The target is a MoaD/ThiS family protein from the TACK group of archaea: MPKVNVNYFANLRELMGVREEKYKVKEGTTLADLLLTHIPNKHPKVSERWKIQVFEIEGGEIKYERDGTPSLKYLVLINGISYTSIREGKKRPGLRYKLKDGDDISILPPVGGG

The starting binder is a helical miniprotein of 80 residues: DVDGLAEEAIRLINKAYKAGALSEEKFKRYMNMANSLRNFYRNVVLKGPKGSKSETYAEAAREGLKRLIKKLKEILAAHQ

Predicted complex (target, then binder):
Amino acid sequence: MPKVNVNYFANLRELMGVREEKYKVKEGTTLADLLLTHIPNKHPKVSERWKIQVFEIEGGEIKYERDGTPSLKYLVLINGISYTSIREGKKRPGLRYKLKDGDDISILPPVGGG
Amino acid sequence: DVDGLAEEAIRLINKAYKAGALSEEKFKRYMNMANSLRNFYRNVVLKGPKGSKSETYAEAAREGLKRLIKKLKEILAAHQ
């Protein structure tokens, strides 16, 4: 089972109550699964605030992109590399990036705005 | 600073690889992480707008490099 480290920054540290934490996940678990399911499930008392903070909201619900993945407000680095830039062969998986053992994931406020 | 931390991480990666403590796959992975965090700092922090977000991004780069350095020191210590 992959073990990954999640690092929170800025206001997410106050929301989550920790600076970092580890997750053990099944093989095949994606970055999207981590953000949508694993993190909020570990923090049920703030799960709604987590979703509102991290994802774009439309009509009271998480906005999804055409490819079926959620729309993020936040920047996410996987081992120092933006999730949007990572390659798996010829493709860029984005939020469908499959988590690997030892992955270091940082969740940061967006570059351009508030 | 971030450049100094990246140089230390790279030094330790090379040291661990020469000692036989890292596979080629892990060598490439850690080298990519160190360089990517330095590039993130240079391109996003130094070239971006200054303010509280740039400090957060600088902190993220520093902490990421520090975590990598700590891991490499543990690997080297365990290899002896």
């Amino acid at each position: 089972m992959p073990k990954v480290n999640v690092n929170y920054f800025a206001n997410l540290r106050e929301l989550m109550g920790v600076r970092e934490e580890k997750y053990k996940v099944k093989e095949g678990t994606t970055l999207a699964d981590l953000l949508l399911t694993h993190i909020p499930n570990k923090h049920p008392k703030v799960s709604e605030r987590w979703k509102i903070q991290v994802f774009e909201i439309e009509g009271g619900e998480i906005k999804y992109e055409r490819d079926g993945t959620p729309s993020l407000k936040y920047l996410v680095l996987i081992n120092g590399i933006s999730y949007t830039s990572i390659r798996e062969g010829k493709k860029r998986p984005g939020l469908r990036y499959k988590l690997k053992d030892g992955d270091d994931i940082s969740i940061l406020p967006p570059v351009g705005g508030g | 600073d971030v450049d100094g931390l990246a140089e230390e991480a790279i030094r330790l990666i090379n040291k661990a690889y020469k000692a036989g403590a890292l596979s080629e796959e892990k060598f490439k992975r850690y080298m990519n992480m160190a360089n990517s965090l330095r590039n993130f700092y240079r391109n996003v922090v130094l070239k971006g707008p200054k303010g509280s977000k740039s400090e957060t991004y600088a902190e993220a780069a520093r902490e990421g490099l520090k975590r990598l350095i700590k891991k490499l020191k543990e690997i080297l210590a365990a290899h002896q």

The site spans target strands bearing Phe9, Leu75, Leu77 and Leu108, together with loops at Asn79 to Ile81 and Pro109 to Val111. Its polar residues include Asn7, Arg13, Arg19 and Asp104. The binder meets this surface with its second and third helices. Every structure and outcome here is a computed prediction, untested by experiment. Each round is compared with the reference, the best design up to that point.

In round 1, consider Arg29Phe, replacing a second-helix arginine that hydrogen-bonds to the backbone of target Asp101. Predicted binding improves, and the variant becomes the reference. The ring rests against target Asn79 and Gly102, and covering these loop residues may be worth more than an exposed hydrogen bond.

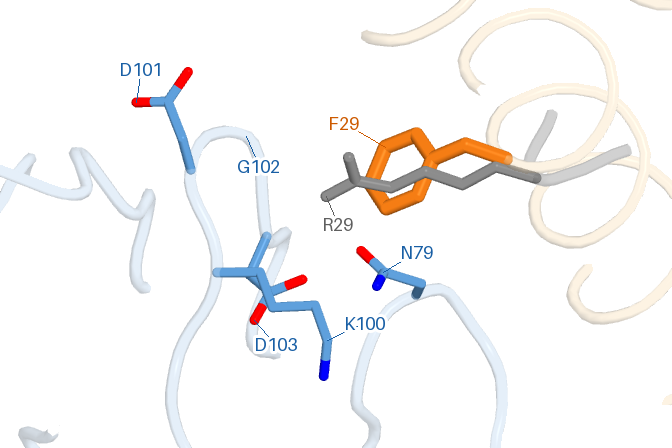
Arg29Phe near target Asn79, Asp101 and Gly102, with the old side chain gray, the new one orange and the target blue. Only one of the repeated predictions is pictured each time, with dashes for its possible hydrogen bonds; the discussion ignores those that don't recur across predictions.

Round 2, Glu63Asn, removes a third-helix glutamate that forms salt bridges with target Arg13 and Arg19. The substitution severely compromises predicted affinity. Asparagine only grazes target Phe9 and Arg13, and the lost charge pairing is the likely cause.

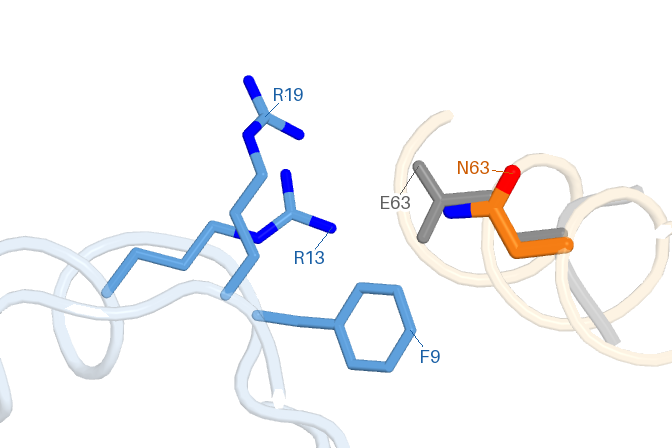
Glu63Asn with target Phe9, Arg13 and Arg19.

In round 3, the binder is changed by Ser36Arg and Arg67Lys. The second-helix serine lies against target Gly80 and Ile81, while the third-helix arginine contacts and hydrogen-bonds to target Asn7 and pairs with Asp104. What follows is severe impairment of modelled binding, with no reliable placement of the binder. A bulky residue at position 36 could crowd the target loop, but neither substitution is isolated.

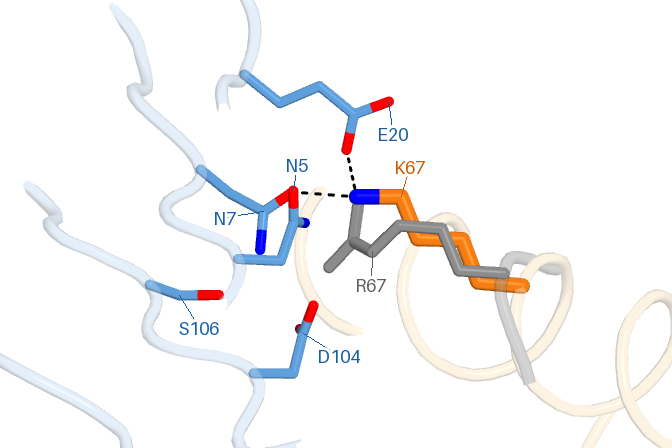
Arg67Lys with target Asn7, Glu20 and Asp104.

Round 4 turns to Ala60Ser, where a third-helix methyl group nestles against target Phe9 and Leu108. It hurts predicted binding badly, and no dependable complex emerges. A hydroxyl is probably costly to bury between these nonpolar side chains.

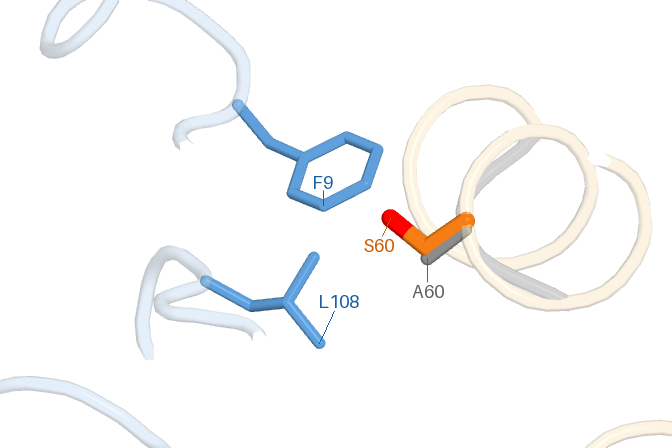
Ala60Ser, overlaid on the reference pose, with target Phe9 and Leu108.

Round 5 combines Phe29Lys, removing the ring beside target Asn79 and Gly102, with Arg67Lys, opposite target Asn7 and Asp104. Compared with the reference, the pair produces far looser predicted binding. The binding geometry is uncertain. Losing the ring plausibly contributes, given round 1, though its share is unknown.

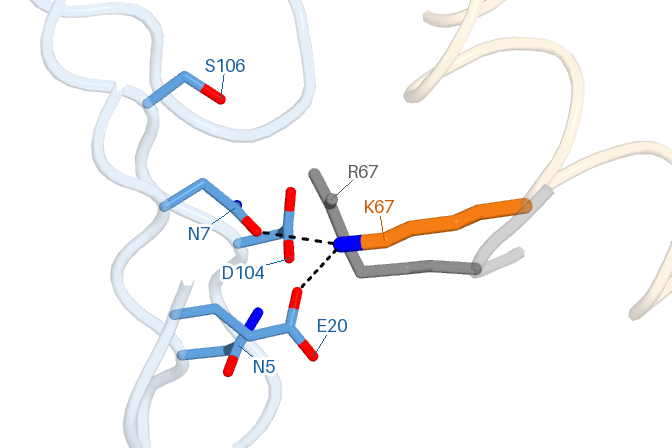
Arg67Lys near target Asn5, Asn7 and Asp104.

In round 6, consider Phe40Ile and Tyr57Glu. The second-helix phenylalanine covers target Leu75 and Leu77. The third-helix tyrosine touches target Leu75, Leu108, Pro109 and Val111 and hydrogen-bonds to the backbone from Pro109 to Val111. Predicted binding worsens greatly, and the binder cannot be placed with confidence. Removing both rings while adding a charge probably suits this hydrophobic patch poorly.

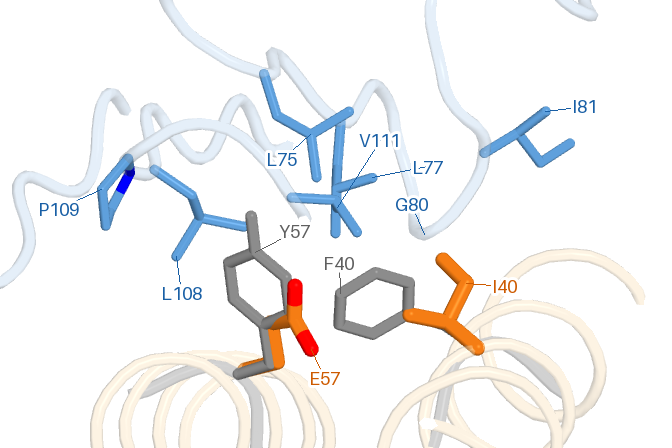
Phe40Ile and Tyr57Glu, overlaid on the reference pose, with target Leu75, Leu77, Leu108 and Pro109.

Round 7 pairs Asn32Lys, at a second-helix position that only brushes target Ile81, with Arg67Lys, at the contact with target Asn7 and Asp104. The substitutions sharply compromise expected affinity. No trustworthy structure results, so contacts cannot show which is responsible.

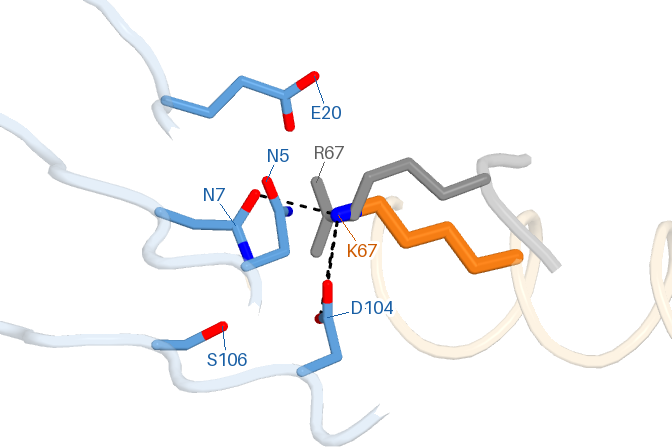
Arg67Lys beside target Asn7, Asp104 and Ser106.

In round 8, the binder is changed by Leu37Phe, where the second helix meets target Gly80, and Arg67Val, facing target Asn7 and Asp104. The predicted result is major impairment, without a well-defined complex. Valine can supply neither the arginine's hydrogen bond nor its salt bridge, a possible explanation that the paired change leaves unproven.

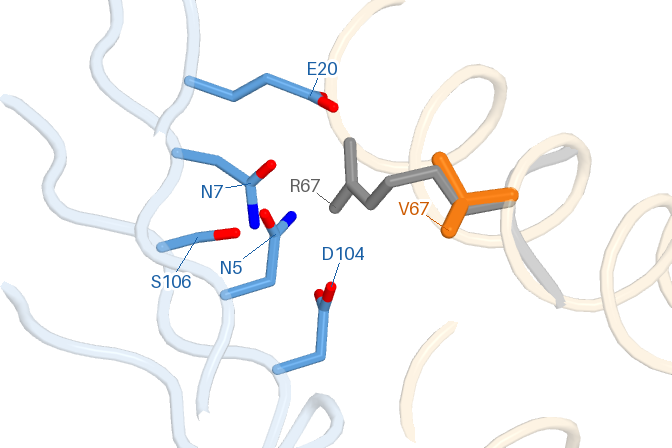
Arg67Val, overlaid on the reference pose, with target Asn7 and Asp104.

Round 9 takes up Glu63Lys, reversing the charge that pairs with target Arg13 and Arg19. It greatly hurts modelled binding. The lysine finds a salt bridge to target Glu20, contact with Asn7 and Phe9, and a hydrogen bond to the Arg19 backbone. However, it sits near both positive arginines, and binder Arg67 loses its hold on target Asn7. As in round 2, the site appears to prefer a negative charge.

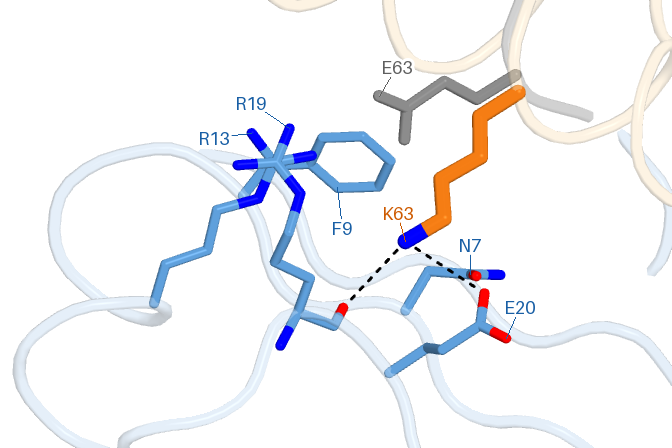
Glu63Lys with target Arg13, Arg19 and Glu20.

Round 10 joins Phe27Tyr, at a second-helix position without persistent target contact, to Ser36Ala, beside target Gly80 and Ile81. Relative to the reference, predicted binding is much looser, and the binder's position is unresolved. The original contacts do not explain so large a loss from such modest changes.

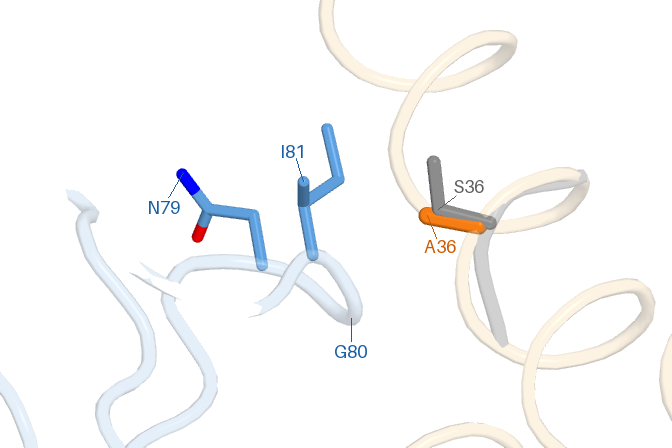
Ser36Ala, overlaid on the reference pose, with target Asn79, Gly80 and Ile81.

In round 11, consider Lys53Ile, replacing a third-helix lysine that hydrogen-bonds to the backbone of target Gly113. Predicted binding improves, and the substitution joins Phe29 in the reference. Isoleucine leans on target Pro109, whose nonpolar ring may be a steadier partner than the glycine-rich tail.

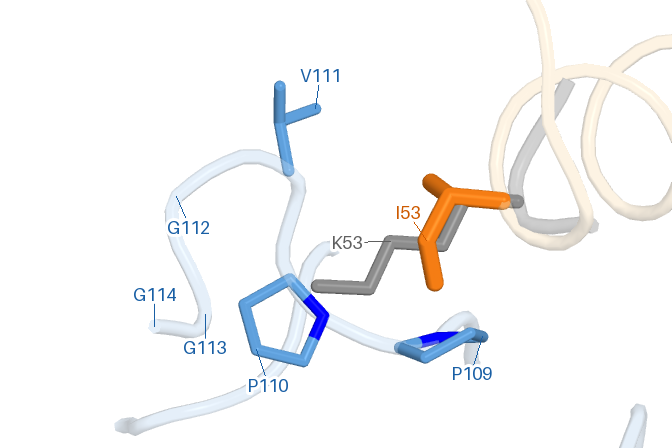
Lys53Ile with target Pro109, Val111 and Gly113.

Round 12 combines Leu37Phe, at the contact with target Gly80, and Gly48Leu, at a binder loop position with no lasting partner. Together they boost predicted affinity, and both are carried forward. The new ring spans target Asn79 and Gly80, and the new leucine reaches target Val111. Binder Phe40 gains contact with target Leu108, while binder Tyr57 loses its hydrogen bond to the target Val111 backbone. Broader packing probably accounts for the gain, which cannot be divided between the substitutions.

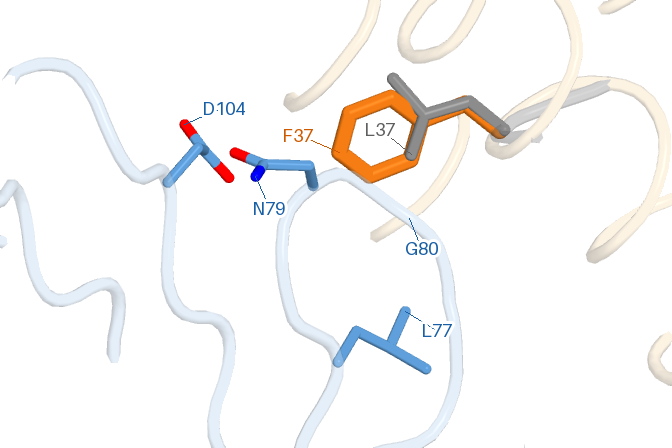
Leu37Phe with target Leu77, Asn79 and Gly80.

In round 13, the binder is changed by Ala60Leu, enlarging the side chain against target Phe9 and Leu108. Severe impairment of predicted binding follows. Leucine additionally reaches target Leu77 and Ser106, but binder Phe40 loses target Leu75 and Leu108, and binder Ile53 loses target Pro109. The extra bulk seems to prop its neighbours off the surface. With round 4, this suggests that the position needs both small size and nonpolar character.

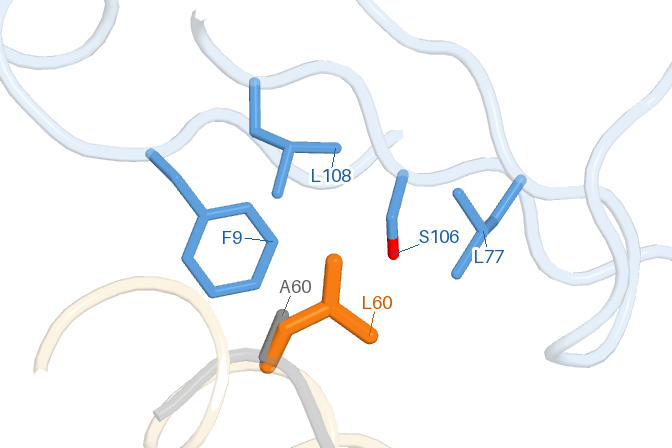
Ala60Leu with target Phe9, Leu77, Ser106 and Leu108.

Round 14 examines Tyr57Gln, removing the ring that lies among target Leu75, Leu108, Pro109 and Val111. It hurts predicted binding severely. Glutamine keeps no stable contact and the binder shifts, losing interactions with target Leu75, Pro109 and Arg19 from other positions too. The ring probably anchors the whole arrangement.

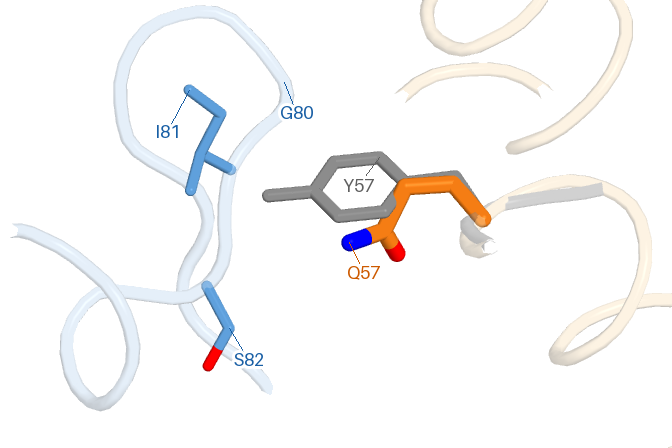
Tyr57Gln, with the old binder overlaid on the new pose, near target Gly80, Ile81 and Ser82.

Round 15 pairs Phe37Leu, withdrawing the ring from target Asn79 and Gly80, with Arg67Lys, opposite target Asn7 and Asp104. Against the reference, modelled binding is far looser. Lysine retains the hydrogen bond and salt bridge and also pairs with target Glu20, though it no longer packs against Asn7. Leucine touches only target Gly80, and binder Phe40 loses target Leu108, so reduced packing is a plausible cause.

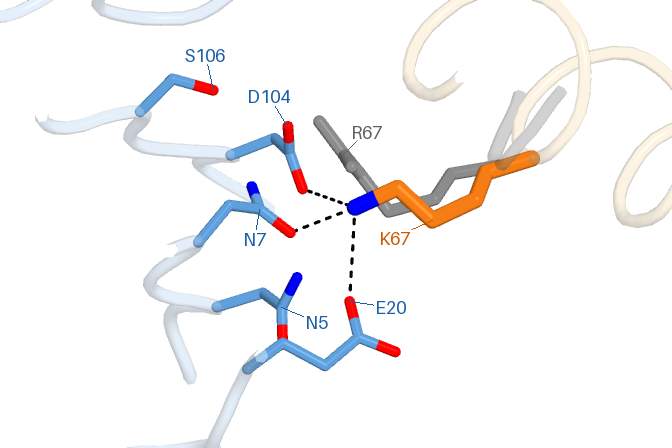
Arg67Lys among target Asn7, Glu20 and Asp104.

In round 16, consider Phe40Asp, at the ring covering target Leu75, Leu77 and Leu108. Predicted binding worsens drastically. Aspartate merely skims target Leu77 and Gly80, and is presumably too short and too polar for a bed of leucines.

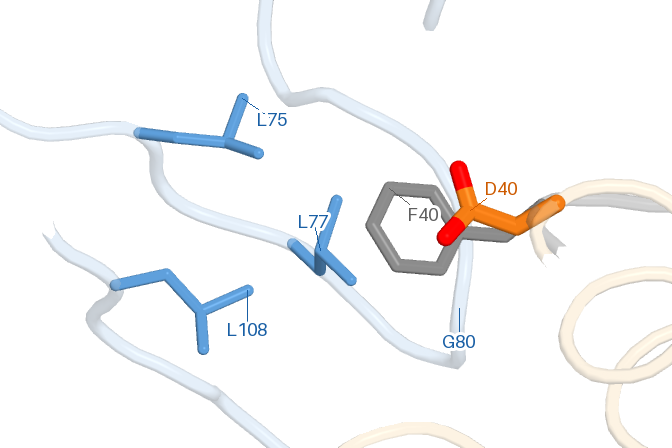
Phe40Asp with target Leu75, Leu77, Gly80 and Leu108.

Round 17 combines Ser36Gly, beside target Gly80 and Ile81, with Arg67Lys, facing target Asn7 and Asp104. The substitutions essentially spare predicted affinity, and the reference stands. Glycine makes only faint contact with the loop, while lysine hydrogen-bonds to target Asn7 and pairs with Glu20 and Asp104. Lysine is thus tolerable in this setting, which points toward Phe37Leu as the liability in round 15, unless glycine compensates here.

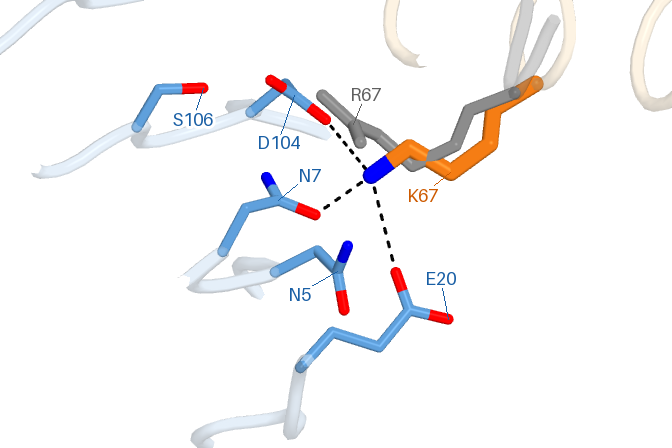
Arg67Lys alongside target Asn7, Glu20 and Asp104.

In round 18, the binder is changed by Phe40Tyr, adding a hydroxyl to the ring over target Leu75, Leu77 and Leu108. Predicted binding is impaired, though less than with aspartate. Tyrosine retains only the Leu77 contact, perhaps because the ring moves to avoid burying its polar tip.

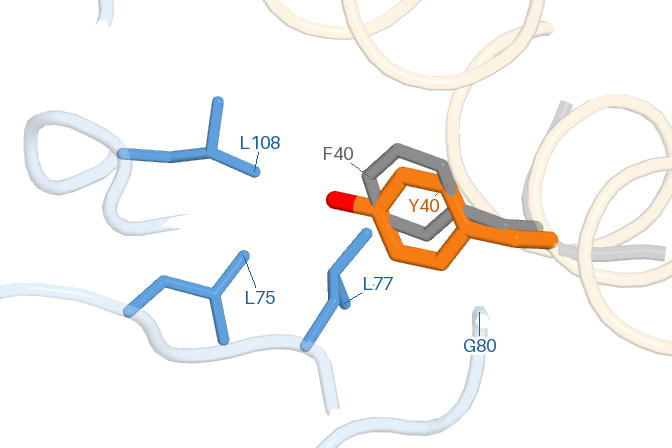
Phe40Tyr with target Leu75, Leu77 and Leu108.

Round 19 looks at Tyr57Phe, at the residue that sits among target Leu75, Leu108, Pro109 and Val111 and hydrogen-bonds to the Pro109 backbone. It leaves predicted binding about the same, and the reference keeps tyrosine. Phenylalanine preserves the packing without the hydrogen bond, suggesting that the ring does most of the work.

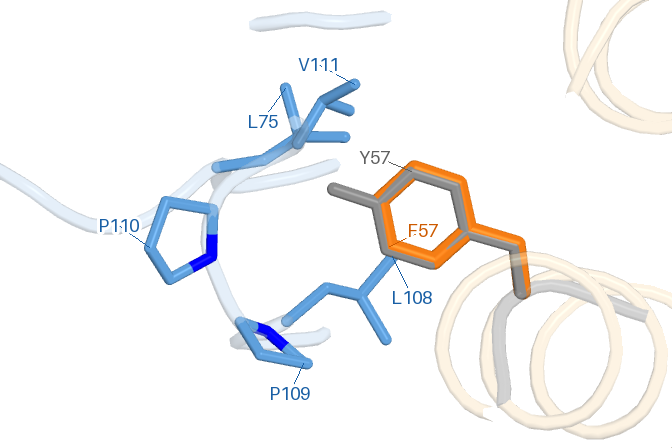
Tyr57Phe with target Leu75, Leu108, Pro109 and Val111.

The best design overall comes from round 12, carries Arg29Phe, Leu37Phe, Gly48Leu and Lys53Ile, and is predicted to bind far better than the starting binder: DVDGLAEEAIRLINKAYKAGALSEEKFKFYMNMANSFRNFYRNVVLKLPKGSISETYAEAAREGLKRLIKKLKEILAAHQ

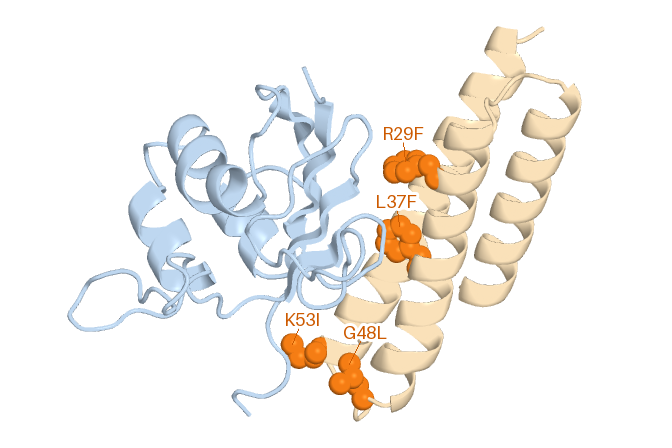
The final complex, with the target pale blue, the binder pale orange and the side chains that differ from the start as orange spheres.

The predictions favor a binder with a closely fitted hydrophobic centre: phenylalanine at position 40 over the target's leucines, tyrosine or phenylalanine at 57 beside target Pro109, and alanine at 60 against target Phe9 and Leu108. Around it, they favor nonpolar cover for the target loops, supplied by binder Phe29, Ile53 and the jointly introduced Phe37 and Leu48.

At the polar edge, binder Glu59 pairs with target Arg13 and Arg19, though it is never varied. Glutamate is also preferred at binder position 63, even though its salt bridges are not among the final design's contacts. Position 67 suits arginine, or in some settings lysine, facing target Asn7 and Asp104. The changes to avoid are polar groups at binder positions 40 and 60, extra bulk at 60, loss of the ring at 57, and removal or reversal of the negative charge at 63.